A glutamate stands out on the loops that form this binding site, its negative charge right beside a greasy phenylalanine. Our target is a translation initiation inhibitor from Hexamitidae, possibly just one domain of it, and our binder is a 126-residue nanobody. Every structure and every effect on binding here comes from computation, with no experiment behind it.

The target sequence: MPTPTFLVCPDVVKFENVGQIAVVNGMVYLGGSVGIDKSGTLHKTLEEQTRQTFDNIRKCLEYANSGLDCIVSLNIFLSTSLSDSEEARFNELYREVFCTPATRPCRCCVRAQLQEGLLVEVVNVVAAQK

The starting nanobody: QVQLQESGGGLVMTGGSLRLSCAVSGRTVDKIAVAWFRQAPGKEREFVSGMLWGFGGMYSADSVKDRFTISRDKTKNTVYLQMNSLKPEDTAVYYCAALVNIVGKRLTSAEEYDYWGQGTQVTVSS

This is the structural model for those sequences.
């Protein structure tokens, strides 16, 4: 029975209670990703947090021999504080990250009360290894 | 409204270990960002390692990330810095610092922190 291998990407912040990267059976599983950079800065705006979140995801996936183009599924939590126009802006940024419509990941997006300051959290990222 | 008290400093030989403690009062350690800074004689205070509130994000300066580990204990409301494989260049006064509102703050910059402990001396001898 295969046992997962856990990795920590040195360029992405590590959280105390969260396995950052798990690899098993050629698949990669990420812990929750947020808009905090390597220096510990939580960016102020939705746009900044969104870009940082996907940069963190990309770095973790690449560290595990995967990539954004290998994502099978993910879930999006958007803060309940966001307006409809901010959600629309998030989806514009999302389409920049996943610019090929035919291969966009399976996705669920909901509103949630996130920890103070967080505007977006991307969870349950599952990707194939290259 | 947040008070910080460091302890655990001392004299240690090169290659040795120390564990610093930062006792926090006024706020629970999972509701603030806590970081360690150090200041060697004649140098600017520099970032060592920090822990974010809530989800416990951990970040460390490149010079120590393989040797120093930050952690916390909510029941004692204390943050720890485990320092291993100590070198003479680690000799400094070590300060813990706290910040309540982290949004948009550069957490490696000492000027961002509102609350400071008194410091504890760490001396690493050859």
């Amino acid at each position: 029975m295969p046992t997962p291998t856990f990795l920590v990407c040195p360029d992405v912040v590590k959280f105390e209670n969260v396995g950052q990267i798990a690899v098993v059976n050629g698949m990669v599983y990420l812990g929750g990703s947020v808009g905090i950079d390597k220096s510990g800065t939580l960016h102020k705006t939705l746009e900044e947090q969104t870009r940082q979140t996907f940069d963190n995801i990309r770095k973790c996936l690449e560290y595990a021999n995967s990539g954004l183009d290998c994502i099978v599924s993910l879930n999006i939590f958007l803060s309940t504080s966001l307006s409809d126009s901010e959600e629309a802006r998030f989806n514009e940024l999302y389409r920049e990250v996943f610019c090929t419509p035919a291969t966009r990941p399976c996705r669920c997006c909901v509103r949630a009360q996130l920890q103070e300051g967080l505007l977006v959290e991307v969870v349950n990222v599952v990707a194939a290894q290259k | 409204q947040v008070q910080l008290q460091e302890s655990g400093g001392g004299l240690v030989m090169t290659g040795g270990s120390l564990r610093l403690s930062c006792a926090v009062s006024g706020r629970t350690v999972d509701k603030i960002a806590v970081a360690w800074f150090r200041q060697a004689p004649g140098k600017e205070r520099e970032f060592v390692s920090g822990m974010l509130w809530g989800f416990g994000g951990m970040y460390s300066a490149d010079s120590v990330k393989d040797r120093f580990t930050i952690s916390r204990d909510k029941t004692k409301n204390t943050v720890y810095l485990q320092m291993n494989s100590l070198k003479p260049e680690d000799t400094a006064v070590y300060y813990c610092a706290a910040l309540v509102n982290i949004v948009g703050k550069r957490l490696t910059s000492a000027e961002e922190y509102d609350y400071w402990g008194q410091g504890t001396q760490v001396t690493v001898s050859s």

Numbering runs sequentially along each chain, with no antibody scheme. That glutamate is the target's E16, and it meets the binder's CDR2 backbone and framework residue R72. CDR2 also covers a hydrophobic patch around the target's F15, I36 and L118, while CDR3 lies along the target loop from S39 to K44. At each step, we mutate the incumbent, the best design so far, and compare the two.

## Step 1: G54→R

The G54→R variant's affinity for the target is estimated to be higher than that of the incumbent, our starting design. Glycine and arginine both only graze the target's Q115 from this CDR2 position, so direct contacts don't explain the gain. A positive charge may suit the nearby target E116. We keep R54.

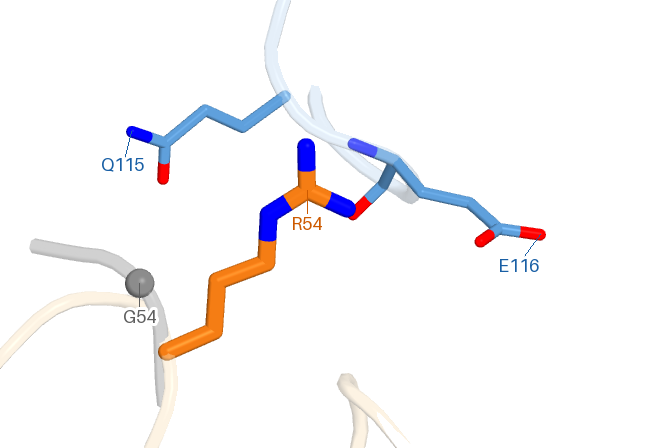
G54→R beside the target's Q115 and E116, with the old side chain gray, the new one orange and target residues blue, as in all the close-ups. In every panel, a dashed line is a polar contact in that particular model; only those that persist from model to model count as bonds in the text.

## Step 2: N101→F

N101→F on the target: probable impairment. Neither the polar asparagine nor the aromatic ring makes lasting contact with the target from this spot in CDR3. Elsewhere, the binder's M51 settles against target E16, which hardly accounts for a loss. N101 stays.

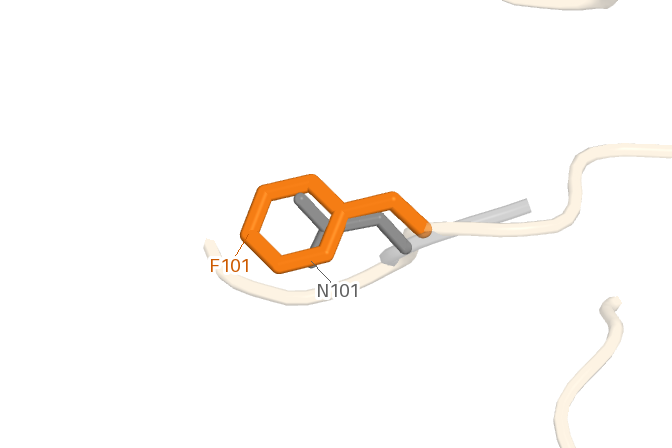
N101→F, with no target residue close enough to draw.

## Step 3: L107→G

The binder with L107→G is predicted to underperform the incumbent by a wide margin. In CDR3, leucine rests on the target's G40 and T41, whereas glycine offers a backbone hydrogen bond to target S39. Farther away, the binder's K31 loses its salt bridge to target E116, and its M58 leaves target E16. Those distant losses may matter as much as the missing side chain. We keep leucine.

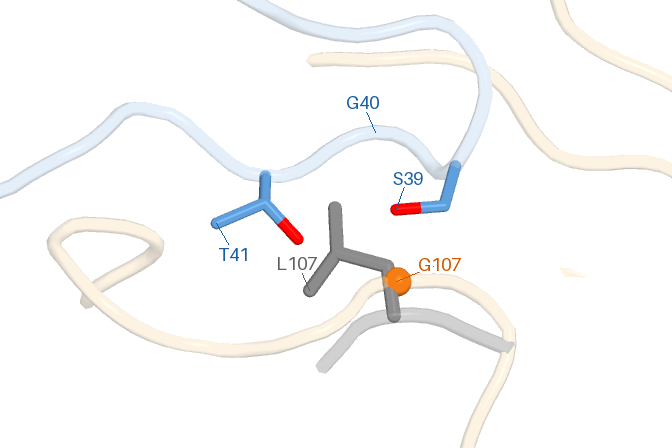
L107→G by the target's S39, G40 and T41.

## Step 4: I102→F and T108→D

Bearing I102→F and T108→D, both in CDR3, the binder is expected to bind less strongly. Phenylalanine leans on the target's L42, which isoleucine only brushes, but aspartate gives up most of threonine's contact with target S39. The binder's M51 again reaches target E16. A carboxylate may be a poor substitute for threonine's methyl group, though we can't separate the two mutations. Neither is kept.

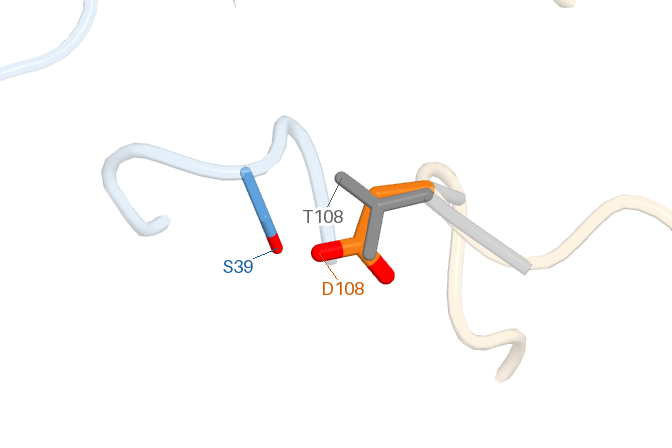
T108→D next to the target's S39.

## Step 5: G57→A and K105→R

What G57→A and K105→R produce together is tighter predicted binding. In CDR2, glycine only skims the target's V13, K14 and F15, while alanine sits against F15, a natural partner for a methyl group. In CDR3, arginine preserves lysine's backbone hydrogen bond to target T41. The binder's M51 also meets target E16. The methyl is a tempting explanation, but the credit belongs to the pair, and both go forward.

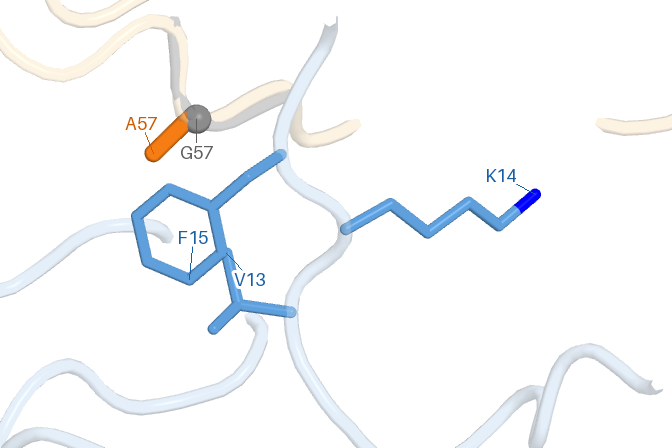
G57→A beside the target's V13, K14 and F15.

## Step 6: G56→I, Y59→K and I102→M

With G56→I, Y59→K and I102→M, affinity is estimated to be far lower than the incumbent's. Beforehand, CDR2's G56 shares a backbone hydrogen bond with target E16, its Y59 lies over target S39 and G40, and CDR3's I102 grazes target L42. Afterwards, the binder can't be placed reliably, so we have no new contacts to read. A branched side chain could strain the backbone at 56, but any of these mutations might contribute. All are dropped.

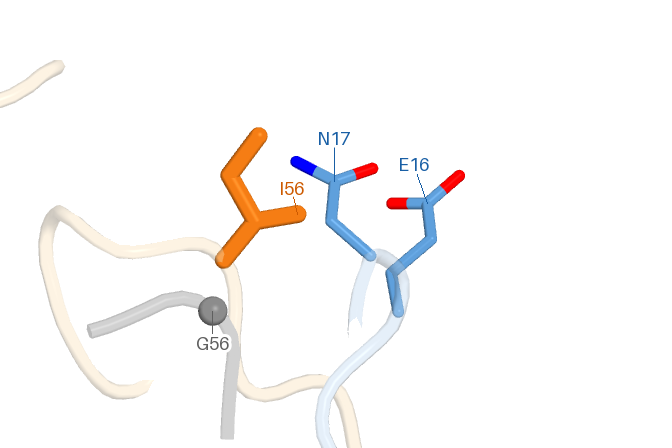
G56→I near the target's E16 and N17.

## Step 7: V103→A

V103→A on the target: probable impairment. This CDR3 valine lies against the target's K44, whose long hydrocarbon stem can partner a nonpolar group. Alanine loses that contact and only brushes target L42, which suggests it is too short. Valine stays.

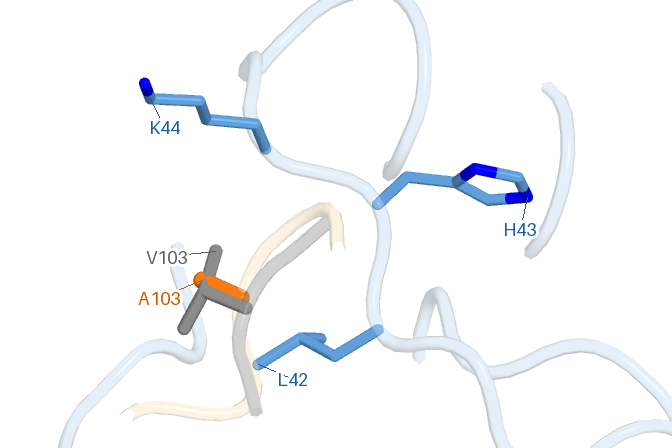
V103→A facing the target's L42, H43 and K44.

## Step 8: G56→F and T108→S

The binder with G56→F and T108→S is predicted to fall far behind the incumbent. No trustworthy arrangement of the complex emerges, so we can't follow G56's hydrogen bond to target E16 or T108's contact with target S39. Bulk at binder position 56 is the common thread with step 6, although it isn't tested alone. We discard both mutations.

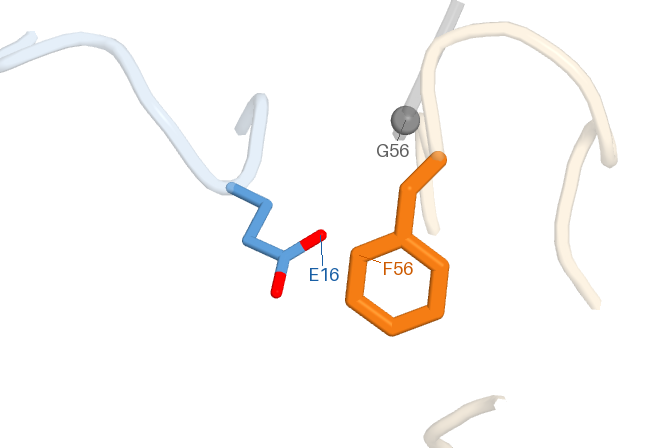
G56→F beside the target's E16.

## Step 9: F55→L

Bearing F55→L, the binder is expected to bind more strongly. The CDR2 phenylalanine spans the target's F15, I36, L42, Q115 and L118. Leucine retains only Q115 and L118, and the binder's L52 comes away from target I36. Leucine is still hydrophobic, but this shrinking footprint doesn't explain a gain. L55 joins the incumbent.

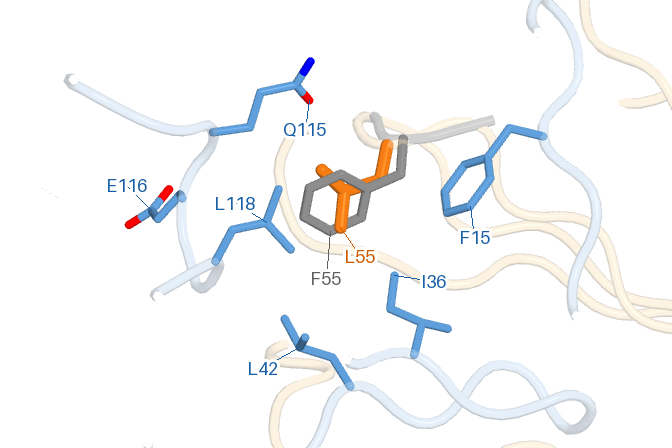
F55→L among the target's F15, I36, L42, Q115, E116 and L118.

## Step 10: N101→F

What N101→F produces on this incumbent is essentially unaltered predicted binding. As before, neither side chain engages the target steadily from this CDR3 position. The penalty of step 2 doesn't recur, and the contacts don't tell us why. With nothing gained, we keep asparagine.

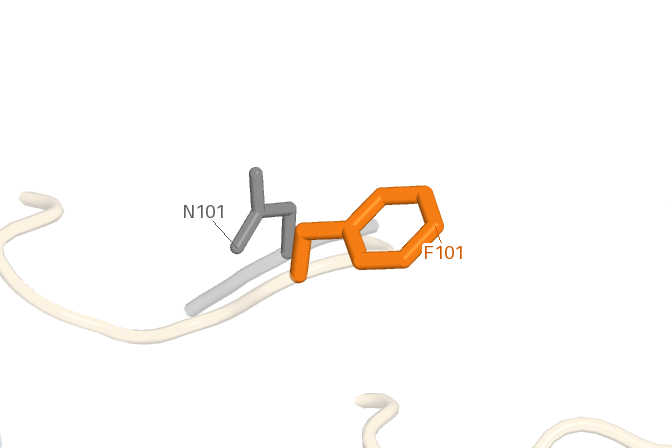
N101→F, with no target residue within drawing distance.

## Step 11: L107→W

The L107→W variant's affinity is estimated to be much lower than the incumbent's. Tryptophan lies against the target's G40 and hydrogen-bonds to its backbone, but abandons leucine's contact with target T41. The binder's Y59 picks up target K38, while its M58 leaves target F15 and its R105 loses the backbone hydrogen bond to T41. Perhaps the big ring displaces CDR3 from the target loop. Leucine stays.

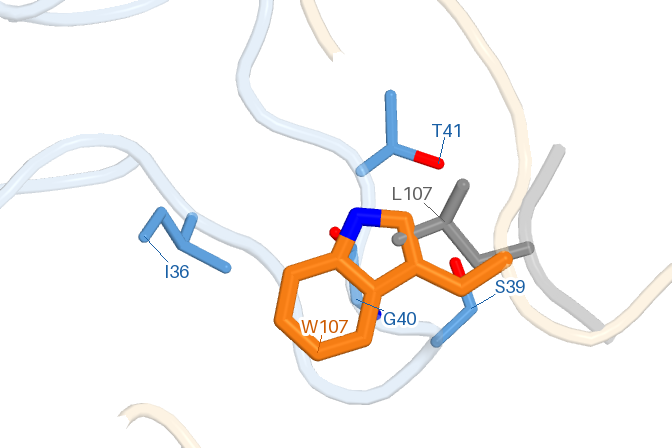
L107→W near the target's I36, S39, G40 and T41.

## Step 12: L55→I and G56→L

L55→I with G56→L on the target: probable impairment. Within CDR2, isoleucine trades the target's Q115 for F15 and I36 while holding L118. Leucine at 56 preserves the backbone hydrogen bond to target E16, so that bond doesn't strictly require glycine. But the binder's R72 loses its salt bridge to E16, possibly through crowding by the new side chain. We carry neither mutation forward.

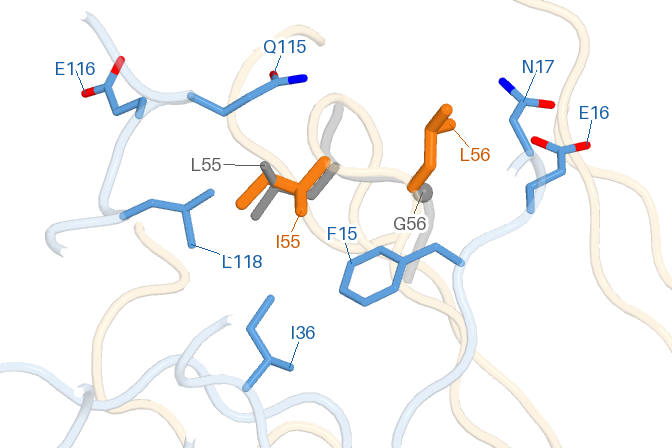
L55→I and G56→L with the target's F15, E16, N17, I36, Q115, E116 and L118.

## Step 13: M58→I and R105→S

The binder with M58→I and R105→S is predicted to underperform the incumbent. In CDR2, flexible methionine stretches across the target's K14, F15 and E16, while the shorter, branched isoleucine rests only on E16. The backbone hydrogen bonds from binder 58 to target K14 and from CDR3's 105 to target T41 both survive. The cost could lie in methionine's lost reach, arginine's lost charge, or both. The incumbent stands.

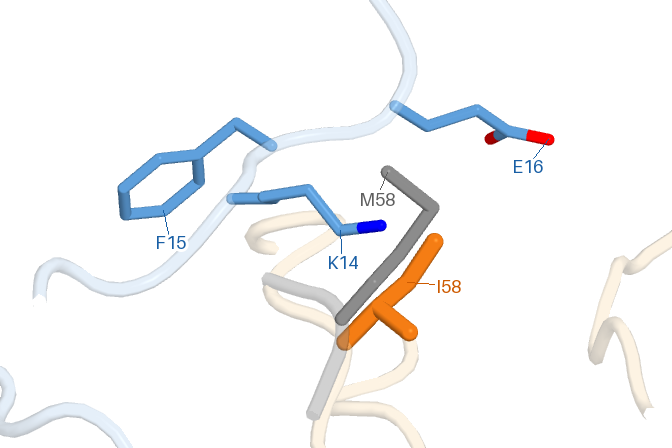
M58→I along the target's K14, F15 and E16.

## Step 14: W53→M, L55→F and V103→L

Bearing W53→M, L55→F and V103→L, the binder is expected to bind more strongly. CDR2 position 53 has no lasting target contact either way. The returning F55 regains the target's F15, I36 and L42, and the binder's L52 recovers I36. In CDR3, L103 holds target K44 and also reaches L42.

There are apparent costs. The binder's K31, M51 and M58 lose contact with target E116, E16 and F15 respectively, and its framework K65 approaches the like-charged target K38. Better hydrophobic coverage may outweigh these, but step 9 prefers leucine at 55, so we can't credit phenylalanine alone. All three mutations go forward.

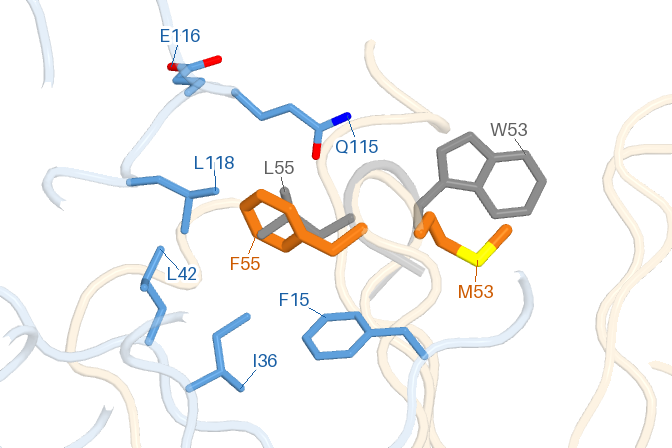
L55→F and W53→M, with the target's F15, I36, L42, Q115, E116 and L118.

## Step 15: L103→V, R105→Q and L107→I

What L103→V, R105→Q and L107→I produce, all in CDR3, is much weaker predicted binding. Valine keeps the target's K44 but loses L42. Glutamine maintains the backbone hydrogen bond to target T41 without arginine's charge, and isoleucine adds target S39 to G40 and T41. The binder's K65 even moves clear of target K38. These modest shifts don't explain so large a drop. We keep none of the mutations.

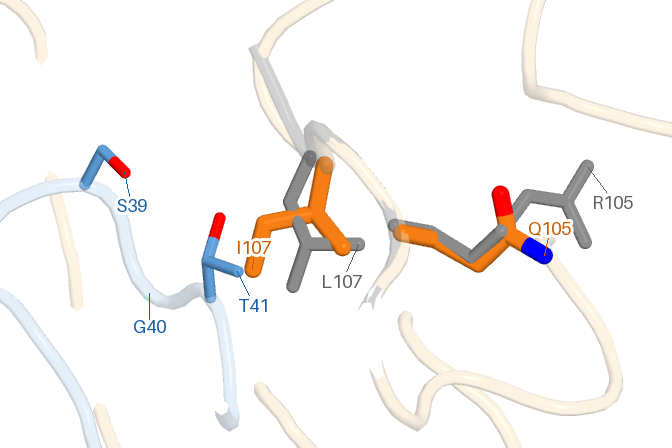
L107→I and R105→Q by the target's S39, G40 and T41.

## Step 16: L52→F

The L52→F variant's affinity is estimated to be far below the incumbent's. This CDR2 leucine sits against the target's I36, whereas phenylalanine finds no stable partner. The binder's F55 also loses target L42 and its L107 loses target T41, although its K65 again clears target K38. The rigid ring probably fits poorly and unsettles both loops. Leucine stays.

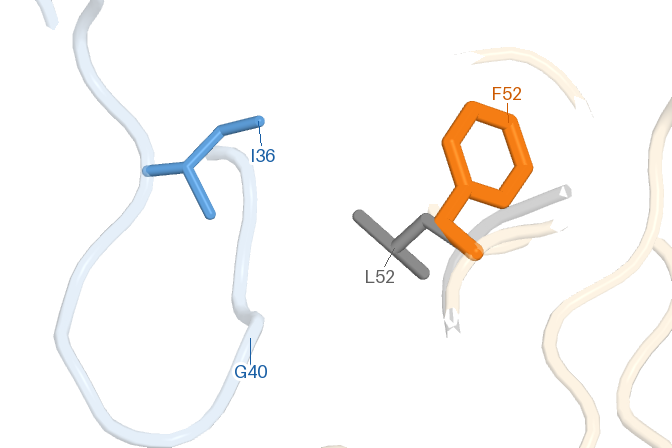
L52→F near the target's I36 and G40.

## Step 17: L107→G

L107→G on the target: this time, a probable wash. Again, leucine's contacts with the target's G40 and T41 give way to a backbone hydrogen bond with target S39. Now the neighboring binder T108 also bonds to the S39 backbone, and the binder's K65 leaves target K38. These changes may offset the missing side chain, so the heavy loss in step 3 seems to depend on context. The incumbent stays.

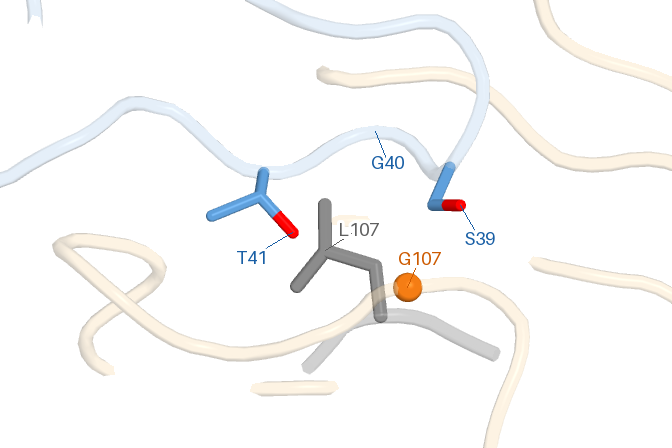
L107→G alongside the target's S39, G40 and T41.

## The overall best design

The best design comes from step 14, and its predicted binding is far better than the starting nanobody's. It carries W53→M, G54→R, G57→A, V103→L and K105→R, with phenylalanine back at 55. In its confidently modelled interface, the binder's K31 and R54 both form salt bridges with target E116.

Its sequence: QVQLQESGGGLVMTGGSLRLSCAVSGRTVDKIAVAWFRQAPGKEREFVSGMLMRFGAMYSADSVKDRFTISRDKTKNTVYLQMNSLKPEDTAVYYCAALVNILGRRLTSAEEYDYWGQGTQVTVSS

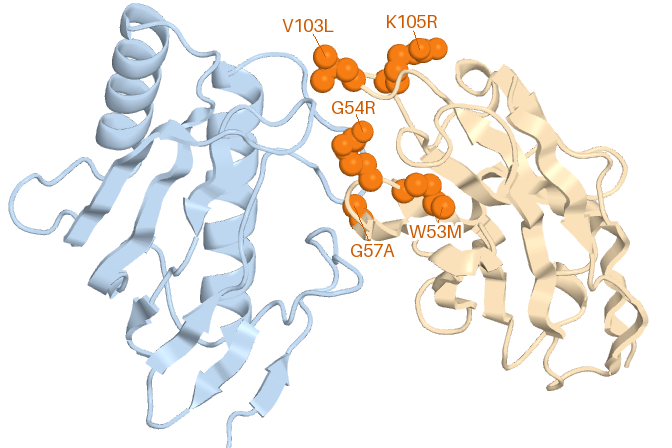
The whole final complex, with the target pale blue, the binder pale orange and side chains that differ from the start as orange spheres.

## What this target wants

The predictions favor a CDR2 that pairs its backbone with the target's K14 and E16, with positive charges nearby: binder R72 for target E16, and K31 and R54 for target E116. Around the target's hydrophobic patch, they favor leucine at binder 52 and phenylalanine or leucine at 55, depending on context. Glycine at 56, alanine at 57, methionine at 58 and tyrosine at 59 complete the preferred loop, though none is tested alone.

In CDR3, the predictions favor a nonpolar side chain larger than alanine at 103, facing target L42 and K44, and backbone hydrogen bonds from binder G104 and R105 to target L42 and T41. Leucine at 107 and threonine at 108 are the safest choices against the target's S39 to T41.

They argue against phenylalanine at binder 52, tryptophan at 107 and, less directly, bulk at 56, and they show no reward for a ring at 101. Above all, they favor preserving the fit of both binder loops, since a new contact often comes at the cost of another.